User: How does this starting antibody Fv sit on its target, the FlgN protein from Rhabdochlamydia?

Target: MASQKNWNQLHEEIKINLQKEVYLMRELLANLHQEILDKEHSMQIMQQRQSLLERLNQARELRLVATQKLETLIDPSNKDLKLEQIMPLDDEQTTEVLSLNDQLGALTKKMNQQNIDNQSSLKQQRRLKPKSPRKKTAIATEEKNTSQ

Starting design: VH: EVQLQQSGPELVQPGASVKISCKTSGYTFTDHYMHWVKQSHGKSLEWIGGINPGTGYTSYKQSFKDKATLTVDKSSSTAYMELNSLTSEDSAVYYCATSNFDYWGQGTLVTVSA VL: DILLTQSPAILSVSPGERVSFSCRASQSVGFFLHWFQQRINGSPRLLIEYADIRASGIPSRFSGSGSGTDFTLTINSVESEDIADYYCQQIESDPFTFGSGTKLEIK

In silico complex, binder last:
């Protein structure tokens, strides 16, 4: 009774937090891409990223804790079970969870590549750093530094 | 659930302006870029521009820079696009879409009477 | 602006057939390429994001492949509900652009 209820709750926690992780990883990839497209608001883009990362880490932690509890229910002496070993017995739910996990892996790979590309792009832009004011909210431009 | 609800159809005269709304729910409005897309009858999709509600940054396709103005109202989680100096070439369905283009509004038909 | 060339303009197939849609970019877009389905009177529906990732709720018969300049959308067994226009889109650089579309018809 209690073990079966815990079993069902833990499987649902894994699925829900995988769904959150996939969603947040997509938003992180978009945020990293925006960093290249919008140089004027880089601090705000970084703040948005920090919020997304915090939420991603929270979802990941909840999923990993639920996973660890399921591993204990399956075999108290066995740790590091694979996802397919702890999956729900329902074929449809198993397919959904494995698909979410595959999506998360693919998104992680693309996010890592985008981080590399962003670092390269930012280095090139630092060499070409413009001095002109931007259109957004500048009331006074940095006049110049050659004054007398 | 993420939803983008656009304002209803517009029938307008040439030279007028129209302002289309896109009210959002089911996500944090300021965390997501909002895109606007034009589709003329029987034609492909054309990106107009986008706005980041959290940063205020806007970007426009060059051909729309003098045609469209994108704004947001953070308090109501609503994005707006204003189209000015309307001509028959502006008759189209206009969509709003989220940052990854994974959610779209239902579209707003704008008809500029000849 | 990055030009996306979709071919062919019209695909006509029988139910159950495998069909592939082509999208070619005028310059590299990396993996920043999306695929959309648009049924008559409908909004665009994201099918494939970032070249090869199926969007949420998209049937497994849809898949995407490619990177750089050459991209393919595949339906491995066409169903009658797949009658629609299909568009590719690049989001690598401003302005974001769409292909001209491929119309899928059932014989």
């Amino acid at each position: 009774m209690a073990s079966q209820k815990n079993w069902n709750q833990l499987h649902e926690e894994i699925k829900i937090n995988l769904q959150k992780e996939v969603y947040l990883m997509r938003e992180l990839l978009a945020n990293l891409h925006q960093e290249i497209l919008d140089k004027e608001h880089s601090m705000q883009i970084m703040q948005q990223r920090q919020s997304l990362l915090e939420r991603l880490n929270q979802a990941r932690e909840l999923r990993l804790v639920a996973t660890q509890k399921l591993e204990t229910l399956i075999d108290p002496s066995n740790k590091d079970l694979k996802l397919e070993q702890i999956m729900p017995l329902d074929d449809e739910q198993t397919t959904e969870v494995l698909s979410l996990n595959d999506q998360l892996g693919a998104l992680t790979k693309k996010m890592n590549q985008q981080n590399i590309d962003n670092q390269s792009s930012l280095k090139q832009q630092r060499r070409l750093k413009p001095k002109s004011p931007r259109k957004k909210t500048a009331i006074a431009t940095e006049e110049k530094n050659t004054s007398q | 659930e993420v939803q983008l609800q656009q304002s209803g159809p517009e029938l307008v005269q040439p030279g007028a302006s129209v302002k289309i709304s896109c009210k959002t729910s089911g996500y944090t409005f300021t965390d997501h870029y909002m895109h606007w897309v034009k589709q003329s009858h029987g034609k492909s999709l054309e990106w107009i521009g986008g706005i980041n509600p959290g940063t205020g940054y806007t970007s426009y396709k060059q051909s729309f820079k003098d045609k469209a103005t994108l704004t947001v109202d953070k308090s109501s989680s609503t994005a707006y696009m204003e189209l000015n100096s309307l001509t028959s070439e502006d008759s189209a369905v206009y969509y709003c879409a989220t940052s990854n283009f994974d959610y779209w509004g239902q579209g707003t038909l704008v008809t500029v009477s000849a | 602006d990055i030009l996306l060339t979709q071919s062919p303009a019209i695909l006509s197939v029988s139910p159950g057939e495998r069909v592939s849609f082509s999208c070619r970019a005028s310059q590299s877009v990396g993996f920043f390429l999306h695929w959309f389905q648009q049924r008559i009177n409908g909004s665009p529906r994201l099918l494939i994001e970032y070249a090869d990732i199926r969007a949420s709720g998209i049937p497994s018969r849809f898949s995407g492949s490619g990177s750089g300049t050459d991209f393919t959308l595949t339906i491995n067994s066409v169903e009658s509900e797949d009658i629609a226009d299909y568009y590719c889109q690049q989001i690598e650089s401003d302005p974001f652009t769409f292909g001209s579309g491929t119309k899928l018809e059932i014989k």

Reply: Every structure and outcome here comes from prediction, with no binding measured. Numbering runs sequentially along each chain, with HC and LC marking the antibody's heavy and light chains. Unmarked residues belong to the target.

The LC spans helical segments of FlgN. LC Phe31 and Tyr50 lie against Leu29 and Lys110, while LC Glu49 and Asp52 form salt bridges with Arg26 and Lys110. The HC reaches from Tyr23 and Glu27, which hydrogen-bond to HC His32, past Gln34 to the region of Asp38, His41 and Gln48.

User: What does LC Y50M, in CDR-L2, do?

Reply: Predicted affinity falls sharply. LC Tyr50 rests against Leu29 and Lys110 and makes a backbone hydrogen bond with the latter. The methionine variant cannot be placed reliably, so its contacts are unknown. A flexible chain may be a poor substitute for a flat ring here.

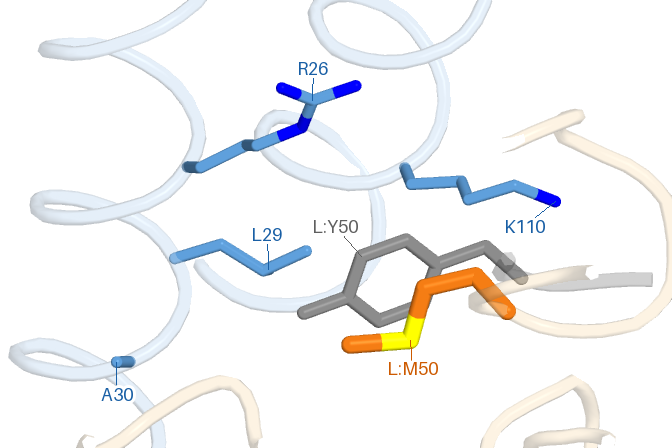
LC Y50M near target Arg26, Leu29, Ala30 and Lys110, with the old side chain gray, the new one orange and target residues blue. Each close-up shows one of several predicted models, with close polar atoms joined by dashes; the description keeps to bonds found in a majority of the models.

User: And HC H32V + LC Y50I?

Reply: This variant is a much poorer predicted binder, and its placement is uncertain. Valine cannot make the side-chain hydrogen bonds of HC His32 to Tyr23 and Glu27, and isoleucine lacks the ring of LC Tyr50. Either loss could be responsible.

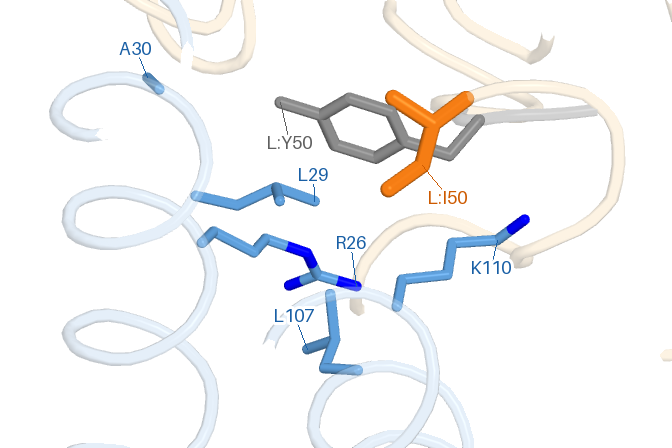
LC Y50I near target Leu29, Leu107 and Lys110.

User: What about HC G54Y, in CDR-H2?

Reply: It is predicted to boost binding and becomes the best design so far. The glycine only grazes Gln48, whereas tyrosine lies against Gln47 and Gln48, probably filling unused space. HC Asn52 loses its hydrogen bond to Gln48, but HC Asp31 gains one to Tyr23, and HC Asn100 meets Arg26.

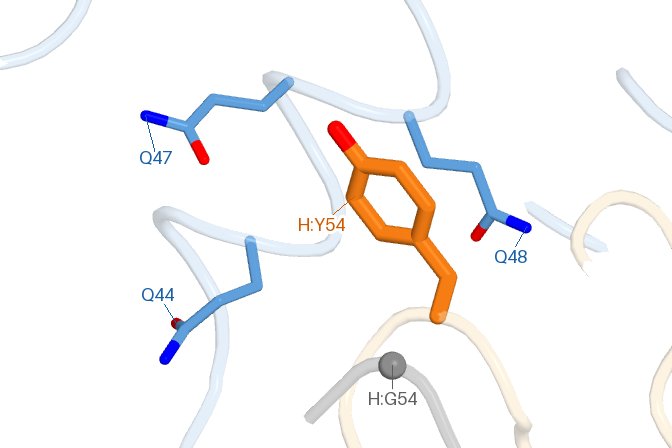
HC G54Y beside target Gln44, Gln47 and Gln48.

User: How does LC F31L + S56D fare?

Reply: Predicted affinity drops steeply. LC Phe31 covers Leu29 and Lys110, and LC Ser56 hydrogen-bonds to Gln103. The variant shrinks the former and puts a charge on the latter, but it has no dependable modelled position, and the effects cannot be separated.

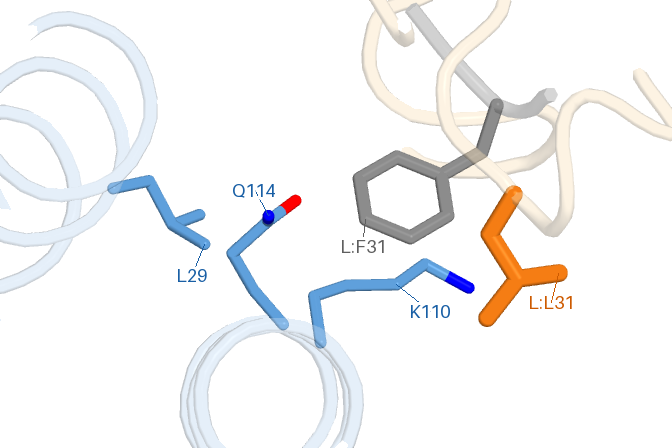
LC F31L near target Leu29, Lys110 and Gln114.

User: What happens with LC F32N, in CDR-L1?

Reply: Predicted affinity rises, and this substitution joins HC Tyr54 in the best design so far. Phenylalanine simply leans on His33 and Gln114. Asparagine stays against His33 and hydrogen-bonds to both, which suggests this polar spot prefers an amide. HC Tyr33 and Trp47 also reach Leu37, and LC Tyr50 meets His33, though HC contacts with Tyr23 and Gln48 are lost.

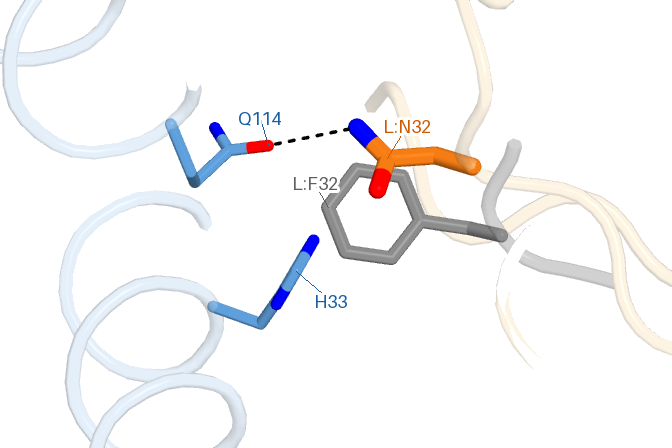
LC F32N beside target His33 and Gln114.

User: And LC I53L, in CDR-L2?

Reply: Predicted affinity is essentially unchanged, so isoleucine stays. Leucine keeps the contacts with Leu107 and Lys110 but loses Ala106, while HC Tyr33 gains a backbone hydrogen bond with Gln34. Either hydrophobic shape seems acceptable.

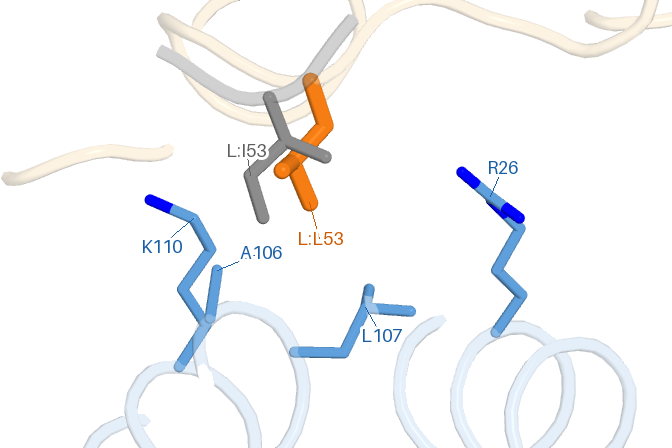
LC I53L near target Ala106, Leu107 and Lys110.

User: What comes of LC E49L + S93I?

Reply: The pair is predicted to weaken binding greatly. Leucine at framework position 49 still touches Arg26 but cannot form the salt bridge. LC residue 93 remains peripheral, brushing His33 instead of Ile36. The antibody shifts, pulling HC Tyr33 and Trp47 off Leu37. The lost charge pair is a plausible cause, though it is not isolated.

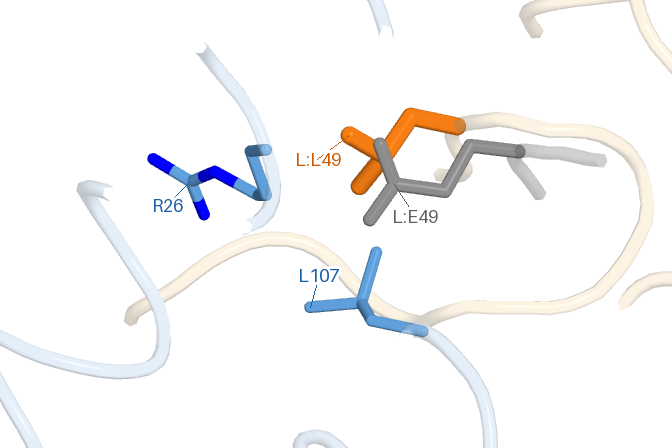
LC E49L near target Arg26 and Leu107.

User: What about HC Y57V + LC Y50W?

Reply: This is a poorer predicted binder than the best design so far. Tryptophan keeps the contacts of LC Tyr50 and adds Arg26, Ala30 and Leu107. Valine only skims Asp38 and Glu40, where HC Tyr57 lies against Asp38 and His41. Either substitution could be at fault, but the wider LC contact does not deliver a net gain.

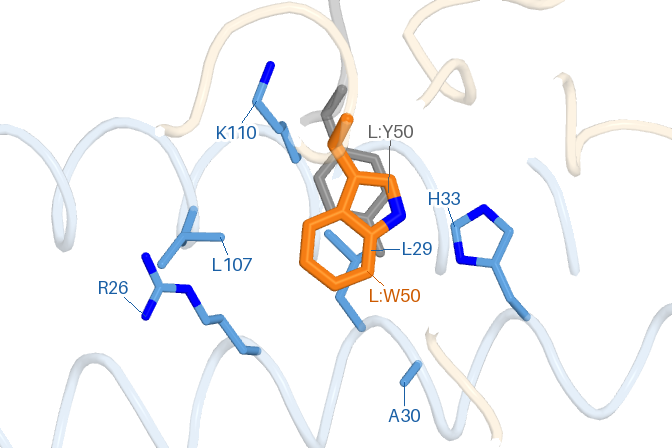
LC Y50W among target Arg26, Leu29, Ala30, His33, Leu107 and Lys110.

User: How about HC N100F + LC I91N, in the CDR3 loops?

Reply: Predicted affinity falls a long way. Phenylalanine trades the HC Asn100 hydrogen bond to Glu27 for contact with Arg26, Glu27 and Ala30, while asparagine largely gives up the hold of LC Ile91 on His33. The Fv moves, gaining an HC Asp102 salt bridge to Arg26 but losing HC contacts with Leu37 and the LC Asn32 bond to His33. Both substitutions may mismatch their surroundings.

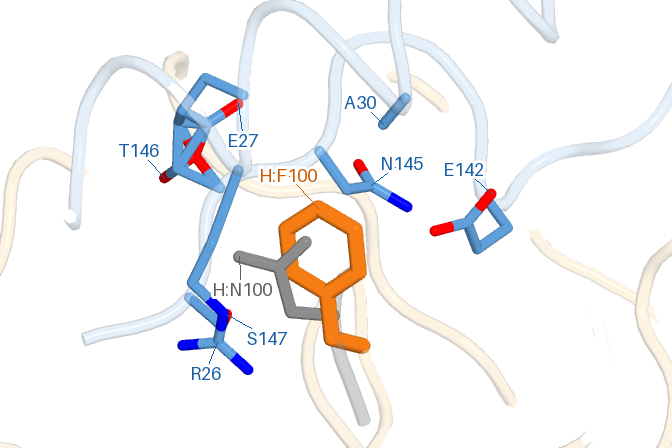
HC N100F beside target Arg26, Glu27 and Ala30.

User: What is the effect of LC D52G + R54K?

Reply: They are predicted to diminish binding. Glycine removes the salt bridge from LC Asp52 to Lys110, while LC residue 54 stays at the margin near Arg26. The missing bridge is the likelier cause, and a new one between LC Asp94 and Lys39 evidently does not compensate.

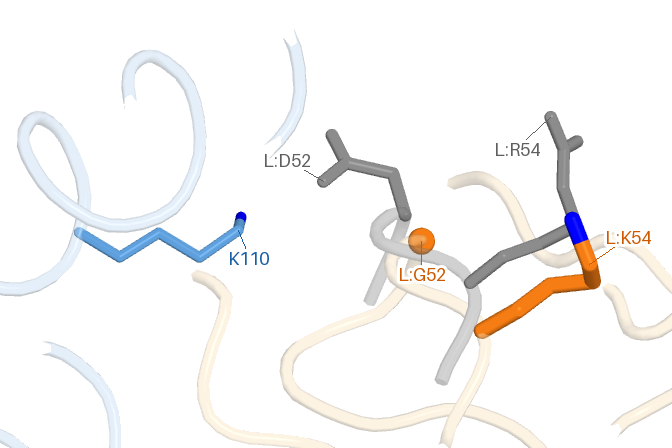
LC D52G + R54K with target Lys110.

User: And LC N32L?

Reply: Predicted affinity falls. Leucine is close to asparagine in size and still touches His33, but cannot hydrogen-bond to it or to Gln114. The antibody shifts and loses contacts with Leu37. Since asparagine outperforms both leucine and phenylalanine, hydrogen bonding is probably what this position needs.

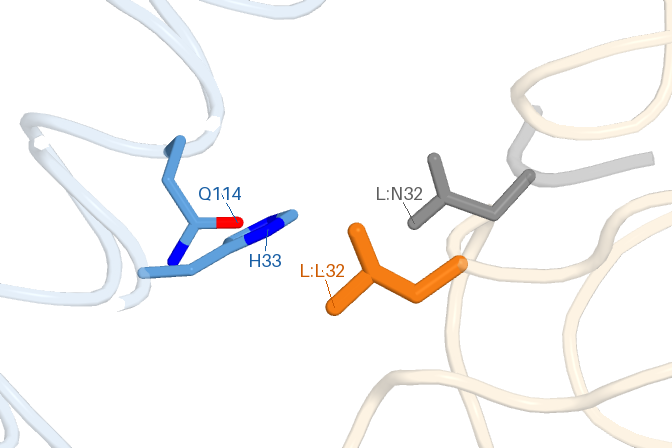
LC N32L beside target His33 and Gln114.

User: What does LC D94T, in CDR-L3, do?

Reply: It is predicted to diminish binding substantially. LC Asp94 sits against Leu37, which threonine hardly reaches, and LC Asn32 loses its packing with His33. Removing a negative charge near Lys39 may matter, but these modest contact changes do not fully explain so large a fall.

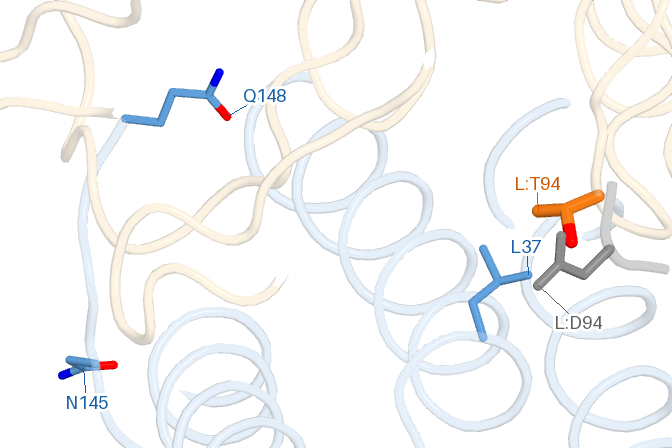
LC D94T with target Leu37, Asn145 and Gln148.

User: How does HC H35F + Y57N turn out?

Reply: The pair is predicted to strengthen binding, and both substitutions enter the best design so far. HC His35 only brushes Leu37, whereas phenylalanine settles against it, a natural hydrophobic match. Asparagine contacts Glu40 in place of the tyrosine's Asp38 and His41. HC Ser99 and Tyr33 also gain hydrogen bonds with Gln34, the latter involving backbone. Neither substitution can be credited alone.

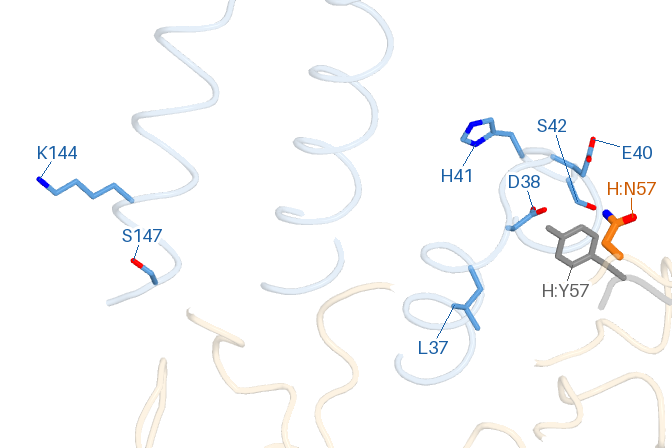
HC Y57N near target Leu37, Asp38, Glu40, His41 and Ser42.

User: What about LC Y50R?

Reply: It makes a far poorer predicted binder. Arginine keeps Leu29 and the backbone hydrogen bond with Lys110, but loses the tyrosine's packing against His33 and Lys110. The Fv slips, taking HC Tyr33 and Phe35 off Leu37. The missing ring probably hurts, and a positive charge beside Lys110 may add to that.

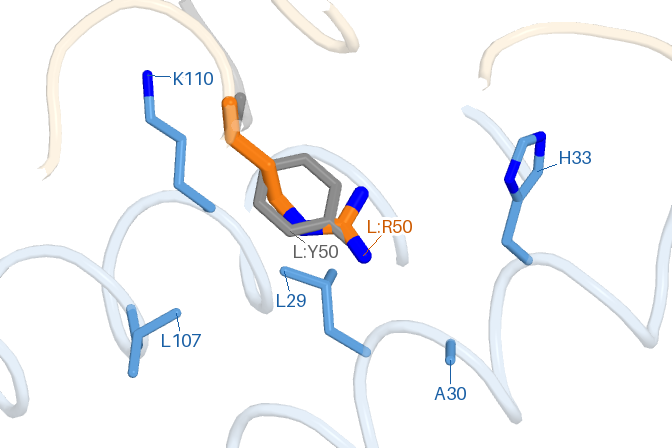
LC Y50R near target Leu29, His33 and Lys110.

User: And LC F31A + Y50Q?

Reply: Predicted affinity falls heavily. LC Phe31 now lies against Lys110 and Gln113, and alanine keeps just a faint touch on Lys110. Glutamine retains the Leu29 and Lys110 contacts and hydrogen-bonds to His33 instead of packing there. Losing aromatic surface around Lys110 seems costly, though each ring's share is unknown.

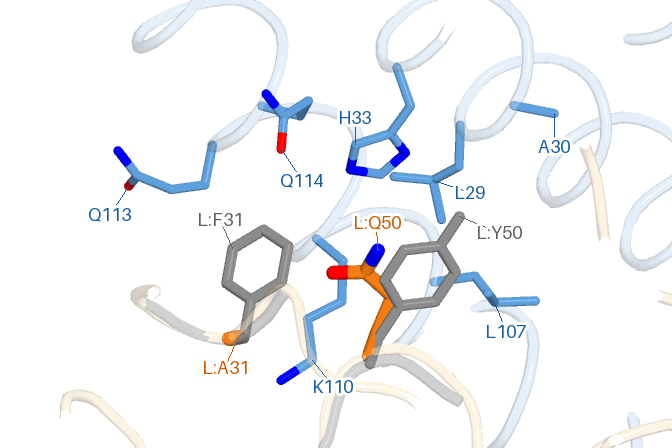
LC F31A + Y50Q near target Leu29, His33, Lys110 and Gln113.

User: What happens with HC Y33P, in CDR-H1?

Reply: It is predicted to weaken binding markedly. Proline still touches Gln34 but loses the tyrosine's contact with Leu37 and its backbone hydrogen bond with Gln34, perhaps because proline has no backbone NH and constrains the loop. The antibody repositions, gaining contacts at Tyr23 and Gln48 while HC Phe35 and Trp47 leave Leu37.

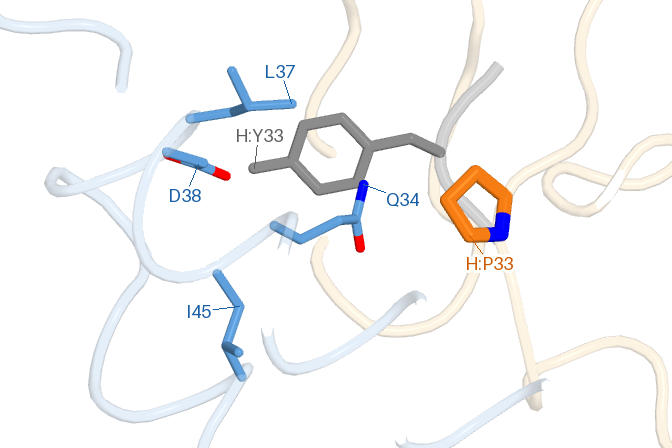
HC Y33P near target Gln34 and Leu37.

User: How does LC F31R fare?

Reply: Predicted affinity drops sharply. The ring against Lys110 and Gln113 is gone, and no trustworthy arrangement emerges for the variant. Repulsion from Lys110 is possible, but leucine and alanine also appear in poorer variants, so the ring itself may be what matters.

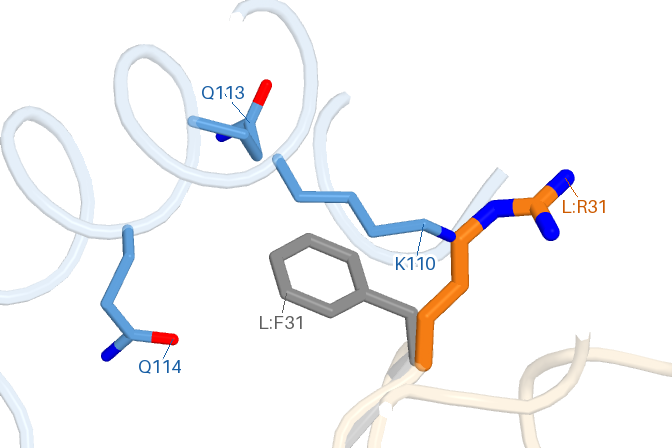
LC F31R, overlaid on the earlier design's pose, near target Lys110, Gln113 and Gln114.

User: Which design is best overall?

Reply: The one carrying HC H35F + G54Y + Y57N and LC F32N. It is a much better predicted binder than the starting design, and its interface is modelled with confidence.

Final design: VH: EVQLQQSGPELVQPGASVKISCKTSGYTFTDHYMFWVKQSHGKSLEWIGGINPYTGNTSYKQSFKDKATLTVDKSSSTAYMELNSLTSEDSAVYYCATSNFDYWGQGTLVTVSA VL: DILLTQSPAILSVSPGERVSFSCRASQSVGFNLHWFQQRINGSPRLLIEYADIRASGIPSRFSGSGSGTDFTLTINSVESEDIADYYCQQIESDPFTFGSGTKLEIK

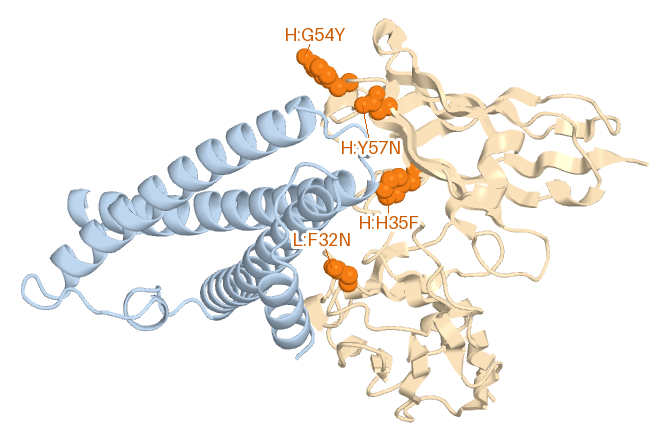
The final complex, with the target pale blue, the binder pale orange and side chains that differ from the start as orange spheres.

User: So what does this target want from a binder?

Reply: The predictions favor aromatic rings around Lys110, from LC Phe31 and especially LC Tyr50, which also covers Leu29 and His33. LC Ile53 or a leucine suits neighboring Leu107. Acidic LC Glu49 and Asp52 complement Arg26 and Lys110, although their value is inferred from paired substitutions.

Polar sites appear to want hydrogen-bond partners: LC Asn32 for His33 and Gln114, HC His32 and Asn100 for Glu27, and HC Ser99 for Gln34. Leu37 is best enclosed by HC Tyr33, Phe35 and Trp47 with LC Phe96, and LC Asp94 should stay beside it, paired with Lys39. At HC 54, tyrosine is favored over glycine and ends up against Gln44.

The predictions argue against replacing the rings at LC 31 and 50, particularly with arginine, and against a hydrophobic residue at LC 32, threonine at LC 94 or proline at HC 33. Variants that shift the antibody and loosen its hold on Leu37 are consistently poorer predicted binders, even when they gain contacts elsewhere.